Student: A phenylalanine sits on a strand of the target, with several binder side chains gathered around it. The target is a DUF4258 domain-containing protein from Heteroderinae, and the design is a 66-residue minibinder.

Target: MASTEKKVRGRPKNALAWTNVTVFLRIFRAKNDFLWSGNDIQWSMEPLAERFGILRIRKNAKVCNLKKKAIGQFAKEFKSAKLKVEAIFMHPENSLTGERKSLQVDVNLPVERGMEYTLILYMVDE

Starting binder: MSRDEFRIAVRRNRFVLRRTRRGWAIGPASDEDDPVDALVVARVEDGRLIVDVDEDGEVERVVLPL

Backbone model:
């Protein structure tokens, strides 16, 4: 019973240790309720729920850490055990054209500072 | 009455939510403002944009019509 590590104390005060990312969660009722082609996020299906905003995360975090934290912060009413992640996309801006792309990312990639991520999720019924 | 830009100001946090063809974008409200120092959770529900801004457990909600 050593929960004395009140996690608040462990929060670093060093601004260099943290960064912000923008996240978008598209939550579908079931796995078959969404479609996407290549790197395009579903264009014709409406999700059951959308959540989006700004999440603070450690600069050395990986996309798998982002996934867990985003679900825990943005989908609290869905208990994490009822949601599965189908895919994660990042949306870098093309510096030459200013256009944003959608690129599927592996959970082992590092999180990029100031990047925008979209998580495609679906509910798993009991 | 097509709105595609929503300015949010909650305490010291200022930012803009923008509707885009592929969803939403979030950006700074001003070049001079510090980055948002809060958890921001937004959603669309029943034709309304609902934005919760959470600073260390102190949540303020802004509700704007779409």
């Amino acid at each position: 019973m050593a929960s004395t590590e009140k996690k608040v104390r462990g929060r670093p005060k060093n601004a260099l240790a943290w960064t912000n990312v923008t996240v978008f969660l598209r939550i579908f009722r079931a796995k078959n309720d969404f479609l996407w082609s290549g790197n395009d996020i579903q264009w014709s299906m409406e999700p059951l729920a959308e959540r989006f905003g700004i999440l603070r995360i450690r600069k050395n975090a990986k996309v798998c850490n982002l996934k867990k934290k985003a679900i825990g912060q943005f989908a609290k009413e869905f208990k994490s055990a009822k949601l599965k992640v189908e895919a994660i996309f990042m949306h870098p801006e093309n510096s030459l054209t200013g256009e944003r792309k959608s690129l599927q990312v592996d959970v082992n990639l590092p999180v990029e500072r100031g990047m925008e991520y979209t998580l495609i999720l679906y509910m798993v019924d009991e | 009455m097509s709105r595609d830009e929503f300015r949010i100001a909650v305490r010291r946090n200022r930012f803009v939510l923008r509707r885009t063809r592929r969803g939403w974008a979030i950006g700074p409200a001003s070049d001079e403002d510090d980055p948002v120092d809060a958890l921001v959770v937004a959603r669309v529900e029943d034709g309304r944009l609902i934005v919760d801004v959470d600073e260390d457990g102190e949540v303020e909600r802004v509700v704007l019509p779409l």

How do we judge mutations around that residue, target Phe52, and its neighbours?

Tutor: All structures and binding outcomes here are computed predictions, not measurements. Each round is compared with the baseline, the best design so far.

Student: Round 1 is p.Val36His/p.Leu39Phe/p.Ala42Gln. Binder Val36 touches target Asn20 and Ile54, Leu39 lies against target Gln73 and Phe74, and Ala42 pairs backbones with target Phe52.

Tutor: The trio is predicted to diminish binding greatly. No reliable bound arrangement emerges. Three larger side chains may crowd the interface, but none can be singled out.

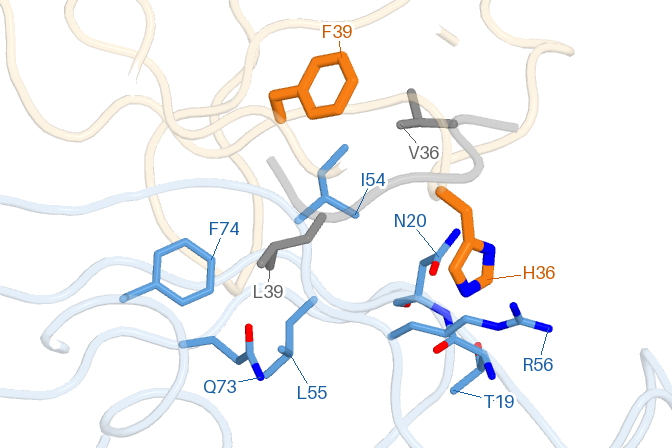
Mutations p.Leu39Phe/p.Val36His are overlaid on the baseline pose near target Asn20, Ile54, Gln73 and Phe74, with old side chains gray, new ones orange and target residues blue. These views use one predicted model apiece and draw its polar contacts as dashes; some don't hold up in repeat predictions, and the text doesn't count them.

Student: What about p.Trp24Ile/p.Ile26Pro/p.Arg43His? Binder Trp24 contacts target Phe24 and Phe52, Ile26 meets target Thr22, Gly53 and Ile54, and Arg43 rests against the similarly charged target Arg51.

Tutor: This variant is predicted to bind far more weakly, and its placement is uncertain. Proline lacks a backbone NH and could disrupt the strand, though the other mutations may contribute.

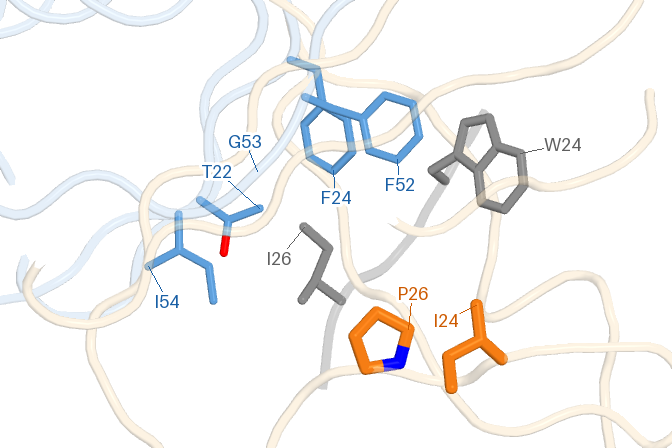
Mutations p.Ile26Pro/p.Trp24Ile are overlaid on the baseline pose near target Thr22, Phe24, Phe52 and Ile54.

Student: Round 3, p.Leu49Ser, changes a binder strand residue touching target Phe52.

Tutor: It is predicted to be strongly deleterious, leaving no dependable pose. Small, polar serine probably removes hydrophobic support for that ring or for the binder's own fold.

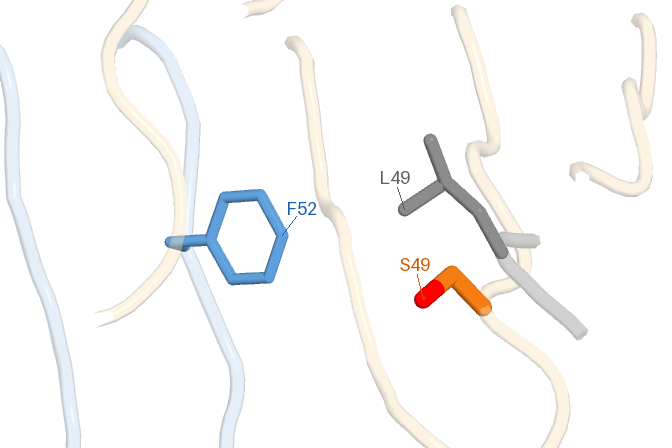
Mutation p.Leu49Ser is overlaid on the baseline pose beside target Phe52.

Student: And p.Leu39Asn, replacing the binder's strand leucine beside target Gln73 and Phe74?

Tutor: That is predicted to boost binding greatly, and it becomes the baseline. Asn39 still touches target Gln73 and adds a hydrogen bond to the backbone of target Arg56, while binder Phe15 reaches target Ile54. The amide likely satisfies a polar group that leucine cannot.

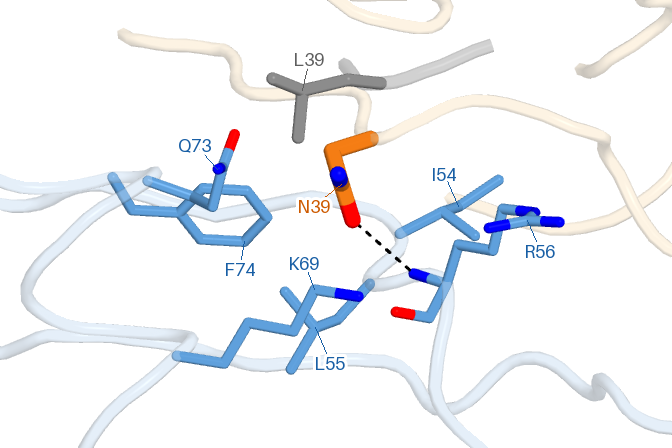
Mutation p.Leu39Asn is shown with target Arg56, Gln73 and Phe74.

Student: Round 5 is p.Ile26Leu/p.Gly27Ser/p.Ala38Ser. Binder Ile26 now has a backbone hydrogen bond to target Thr22 and covers target Phe52, Gly53 and Ile54. Binder Gly27 and Ala38 graze target Ile54, and the alanine also grazes target Arg56.

Tutor: Together they are predicted to diminish binding sharply. All three keep their contacts, so those explain little. Binder Asp37 loses its salt bridge to target Arg56, but whether that matters is unclear.

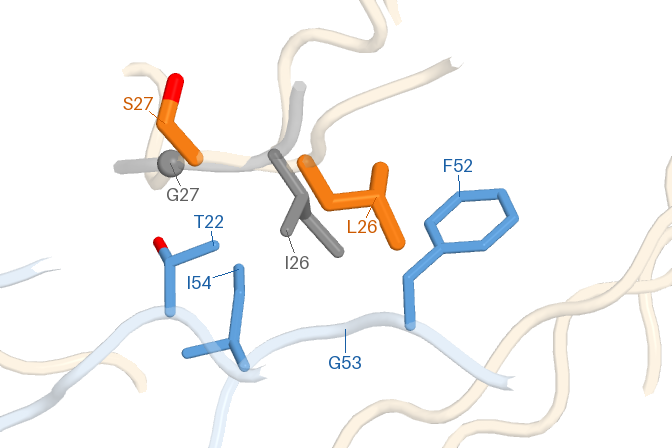
Mutations p.Ile26Leu/p.Gly27Ser are shown with target Thr22, Phe52, Gly53 and Ile54.

Student: What does p.Trp24Ile do alone? In this baseline the tryptophan leans on target Phe52.

Tutor: The variant is predicted to bind more weakly. Isoleucine still reaches that ring, and binder Pro35 and Asp37 gain contact with target Trp18. Presumably a broad aromatic face covers the phenylalanine better.

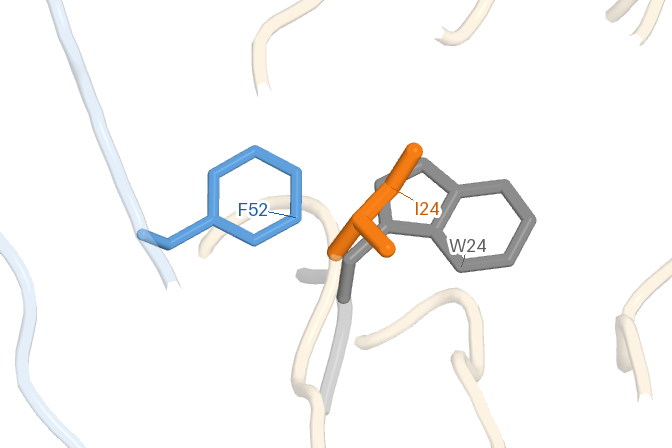
Mutation p.Trp24Ile is shown beside target Phe52.

Student: Round 7 is p.Arg12Tyr, at a binder loop position with no lasting target contact.

Tutor: It is predicted to be neutral, so the baseline stays. Tyrosine finds no steady partner either, which probably explains the indifference.

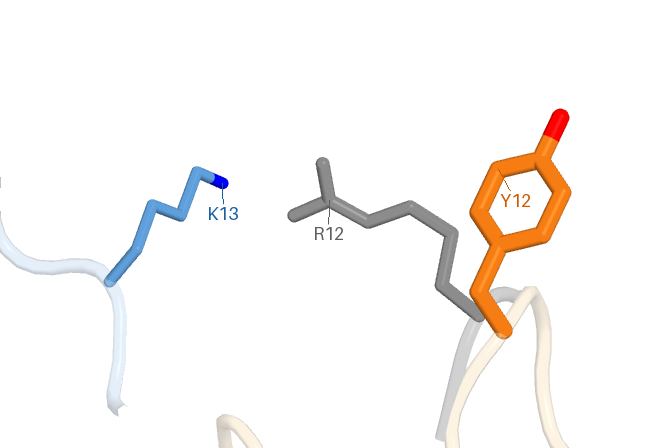
Mutation p.Arg12Tyr is shown near target Lys13.

Student: How about p.Ala42Leu? The binder alanine sits against target Phe52, and their backbones share a hydrogen bond.

Tutor: Leucine is predicted to be highly deleterious, and the complex cannot be placed reliably. The paired strands may leave room for only a small side chain.

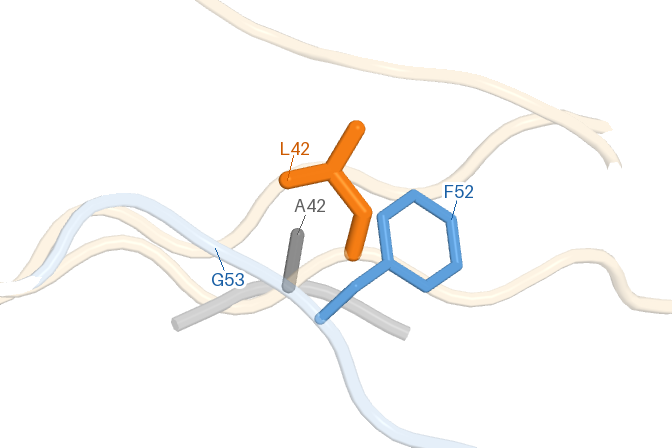
Mutation p.Ala42Leu is shown with target Phe52 and Gly53.

Student: Round 9, p.Arg12Trp, returns to the binder's unengaged loop arginine.

Tutor: This is predicted to leave binding about the same and is not kept. Tryptophan touches target Arg9 and Gly10, but these peripheral contacts apparently add little.

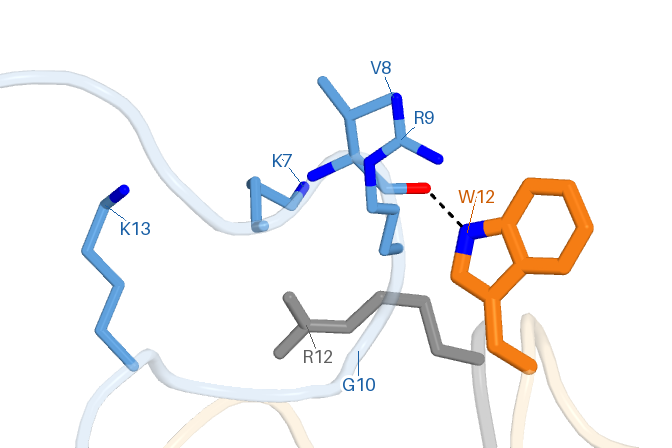
Mutation p.Arg12Trp is shown with target Arg9, Gly10 and Lys13.

Student: And p.Asp54Asn? That binder strand aspartate forms a salt bridge with target Lys76.

Tutor: The swap is predicted to be neutral, and the baseline keeps aspartate. Asparagine hydrogen-bonds to target Gln73 instead, so one polar interaction may compensate for the other.

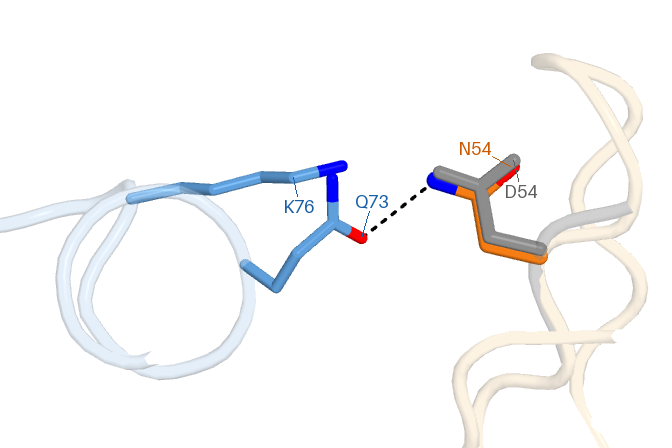
Mutation p.Asp54Asn is shown with target Gln73 and Lys76.

Student: Round 11 is p.Arg12Lys/p.Phe15Gly/p.Leu49Lys. Binder Arg12 has no steady partner, Phe15 rests on target Ile54, and Leu49 now only brushes target Phe52.

Tutor: The design is predicted to bind much more weakly, with no trustworthy pose. Removing two hydrophobic strand residues could damage both fold and interface, though their shares are unknown.

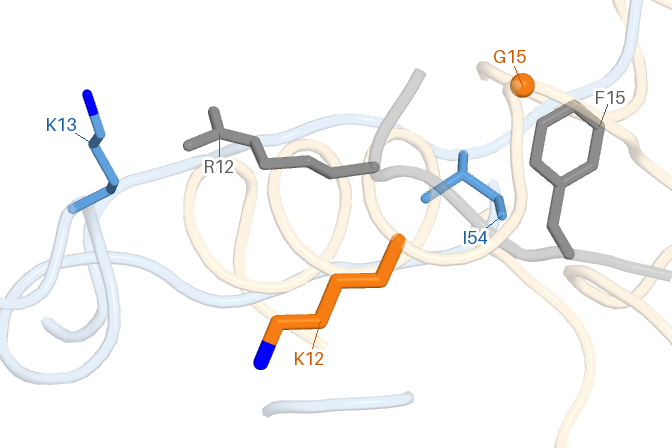
Mutations p.Arg12Lys/p.Phe15Gly are overlaid on the baseline pose near target Lys13 and Ile54.

Student: Next is p.Arg22Leu/p.Asn39Leu/p.Val41Tyr. Binder Arg22 lies in a loop against target Arg100, Asn39 bonds to target Arg56, and Val41 contacts target Arg51 and Phe74.

Tutor: This set is predicted to diminish binding severely, and its contacts cannot be assigned. Undoing round 4 probably hurts, and tyrosine may be too bulky, but this round cannot separate the effects.

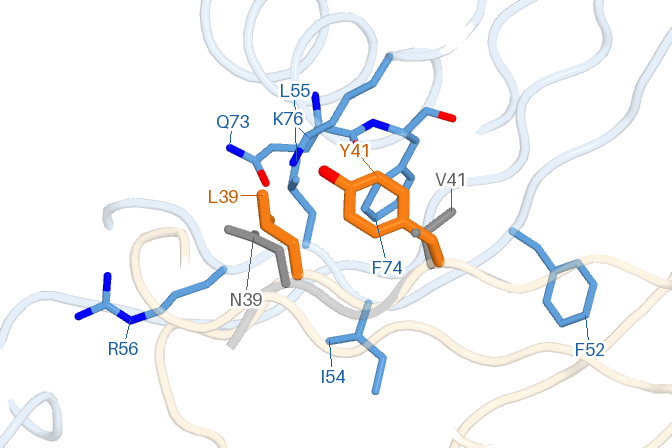
Mutations p.Val41Tyr/p.Asn39Leu are overlaid on the baseline pose near target Arg56, Gln73 and Phe74.

Student: What of p.Asn39Lys, replacing the binder amide that links to target Arg56 and touches target Gln73?

Tutor: It is predicted to be deleterious. Lysine keeps the glutamine contact but loses the hydrogen bond to the arginine's backbone. As with leucine, the missing bond is a plausible cause.

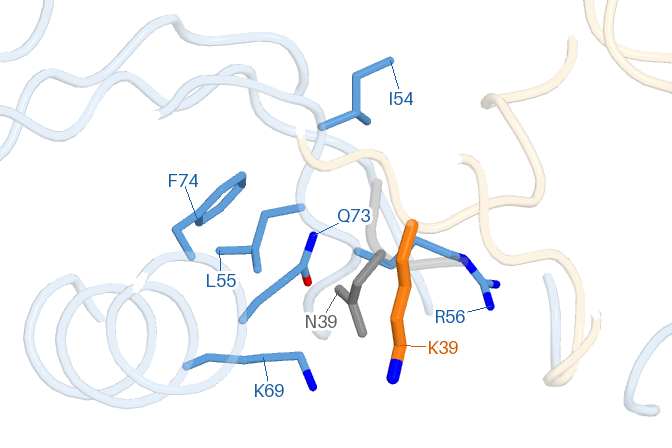
Mutation p.Asn39Lys is shown with target Arg56, Lys69 and Gln73.

Student: Round 14 is p.Ile26Val. The binder isoleucine spans target Phe52, Gly53 and Ile54, with a backbone bond to target Thr22.

Tutor: Valine is predicted to diminish binding. It touches the same three residues, but the pose shifts, the hydrogen bond disappears, and binder Leu17 leaves target Phe52. Isoleucine's extra carbon may help seat the sheet.

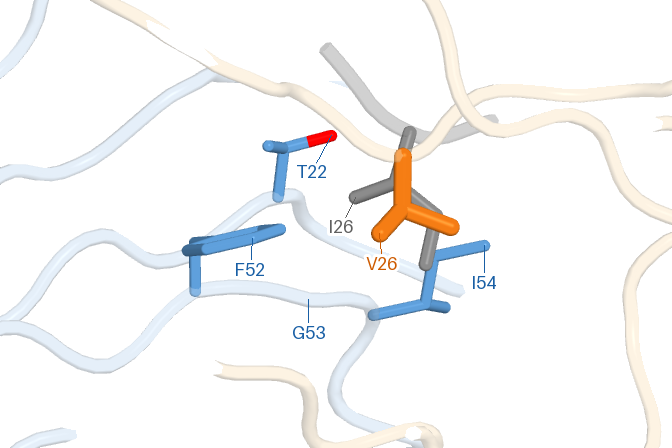
Mutation p.Ile26Val is shown with target Thr22, Phe52, Gly53 and Ile54.

Student: And p.Ala38Met, where the binder's loop alanine just skims target Ile54 and Arg56?

Tutor: That variant is predicted to bind far more weakly. Methionine only grazes target Asn20 and Arg56, while binder Val36, Val41 and Asp54 lose contacts with target Ile54, Arg51 and Lys76, respectively. Its bulk seems to disturb the surrounding fit.

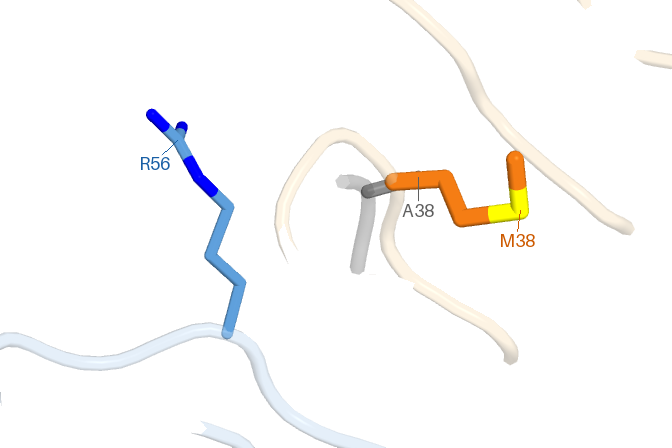
Mutation p.Ala38Met is shown beside target Arg56.

Student: Round 16 is p.Val40Leu/p.Ala42Glu/p.Arg43Tyr. Binder Val40 and Ala42 pair backbones with target Ile54 and Phe52, and binder Arg43 meets target Arg51.

Tutor: The combination is predicted to be strongly deleterious, with no credible docking. Enlarging binder Ala42 is a reasonable suspect given round 8, although glutamate is not tested alone.

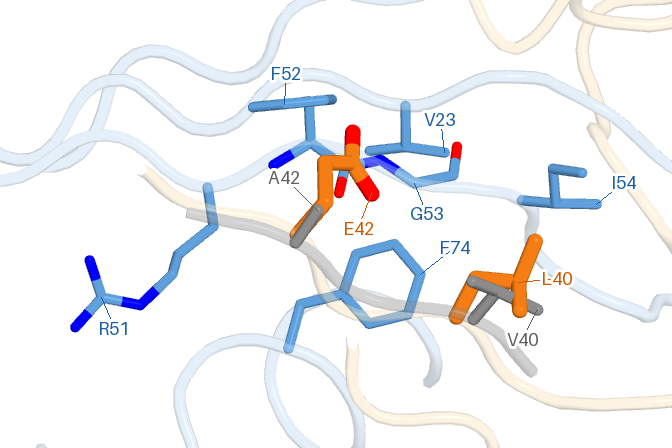
Mutations p.Val40Leu/p.Ala42Glu are overlaid on the baseline pose near target Arg51, Phe52 and Ile54.

Student: How does p.Ala38Met/p.Asn39Thr/p.Leu49Ile fare? Binder Ala38 skims target Ile54 and Arg56, Asn39 bonds to that arginine, and Leu49 brushes target Phe52.

Tutor: It is predicted to diminish binding greatly. The pose moves, the new residues make only glancing contacts, and threonine lacks asparagine's hydrogen bond. Binder Ile26 and Val36 also come off target Ile54. Round 15 suggests methionine could account for much of the loss.

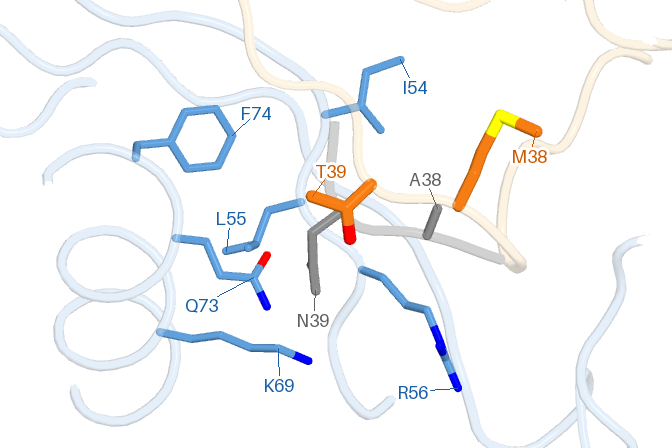
Mutations p.Asn39Thr/p.Ala38Met are shown with target Ile54, Arg56 and Gln73.

Student: Round 18, p.Ala42Trp, offers an aromatic ring where the binder alanine meets target Phe52.

Tutor: This design is predicted to bind much more weakly and finds no convincing pose. As with leucine, there is probably too little space between the paired strands and their neighbours.

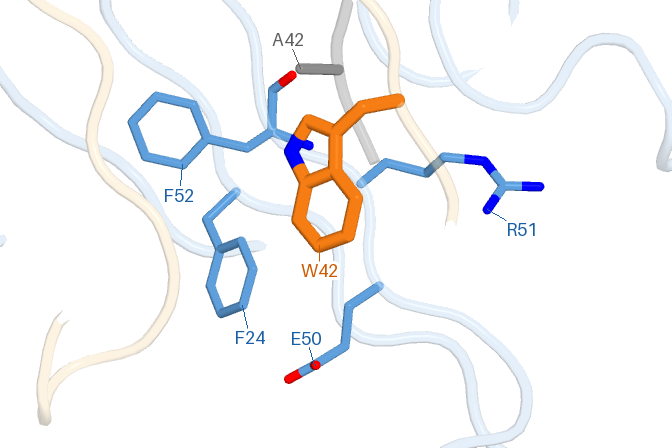
Mutation p.Ala42Trp is shown with target Phe24, Glu50, Arg51 and Phe52.

Student: What about p.Glu32Asp/p.Val36Leu/p.Arg43Trp? Binder Glu32 is in a loop with no steady partner, Val36 touches target Asn20 and Ile54, and Arg43 sits against target Arg51.

Tutor: These are predicted to be beneficial, and all three enter the baseline. Binder Leu36 lies against target Asn20 and Ile54, with backbone bonds to target Asn20 and Arg56. Binder Trp43 covers target Arg51 without charge repulsion, while binder Asp32 stays unengaged. Binder Pro28 and Pro35 gain contacts, though Asp37 loses its salt bridge to target Arg56. A snugger loop and reduced repulsion may both help, but no mutation is isolated.

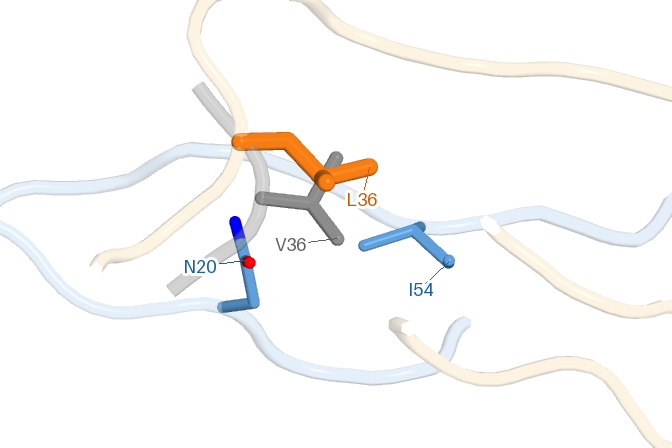
Mutation p.Val36Leu is shown with target Asn20 and Ile54.

Student: Which design comes out best overall?

Tutor: The one carrying p.Glu32Asp/p.Val36Leu/p.Leu39Asn/p.Arg43Trp, which is predicted to bind far more tightly than the start.

Final binder: MSRDEFRIAVRRNRFVLRRTRRGWAIGPASDDDDPLDANVVAWVEDGRLIVDVDEDGEVERVVLPL

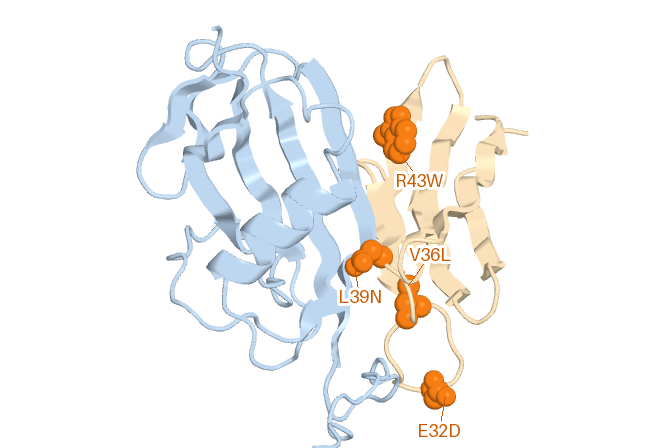
The final complex shows the target in pale blue and the binder in pale orange, with side chains that differ from the start as orange spheres.

Student: So what does this target want from a binder?

Tutor: The predictions favor strand pairing, with binder Val40 and Ala42 bonded to the backbones of target Ile54 and Phe52. Around those target residues they favor hydrophobic cover, particularly the binder's aromatic Trp24 and closely fitting Ile26, supported by its Phe15, Leu17 and Leu49. The clearest gain comes from binder Asn39, whose short amide reaches the backbone of target Arg56. Binder Leu36 and Trp43 are favored as part of a group, while positions 12 and 54 tolerate the mutations tried. On the binder, the predictions argue against bulk at 38 or 42, shrinking 24 or 26, making 49 polar, and giving up the hydrogen bond at 39.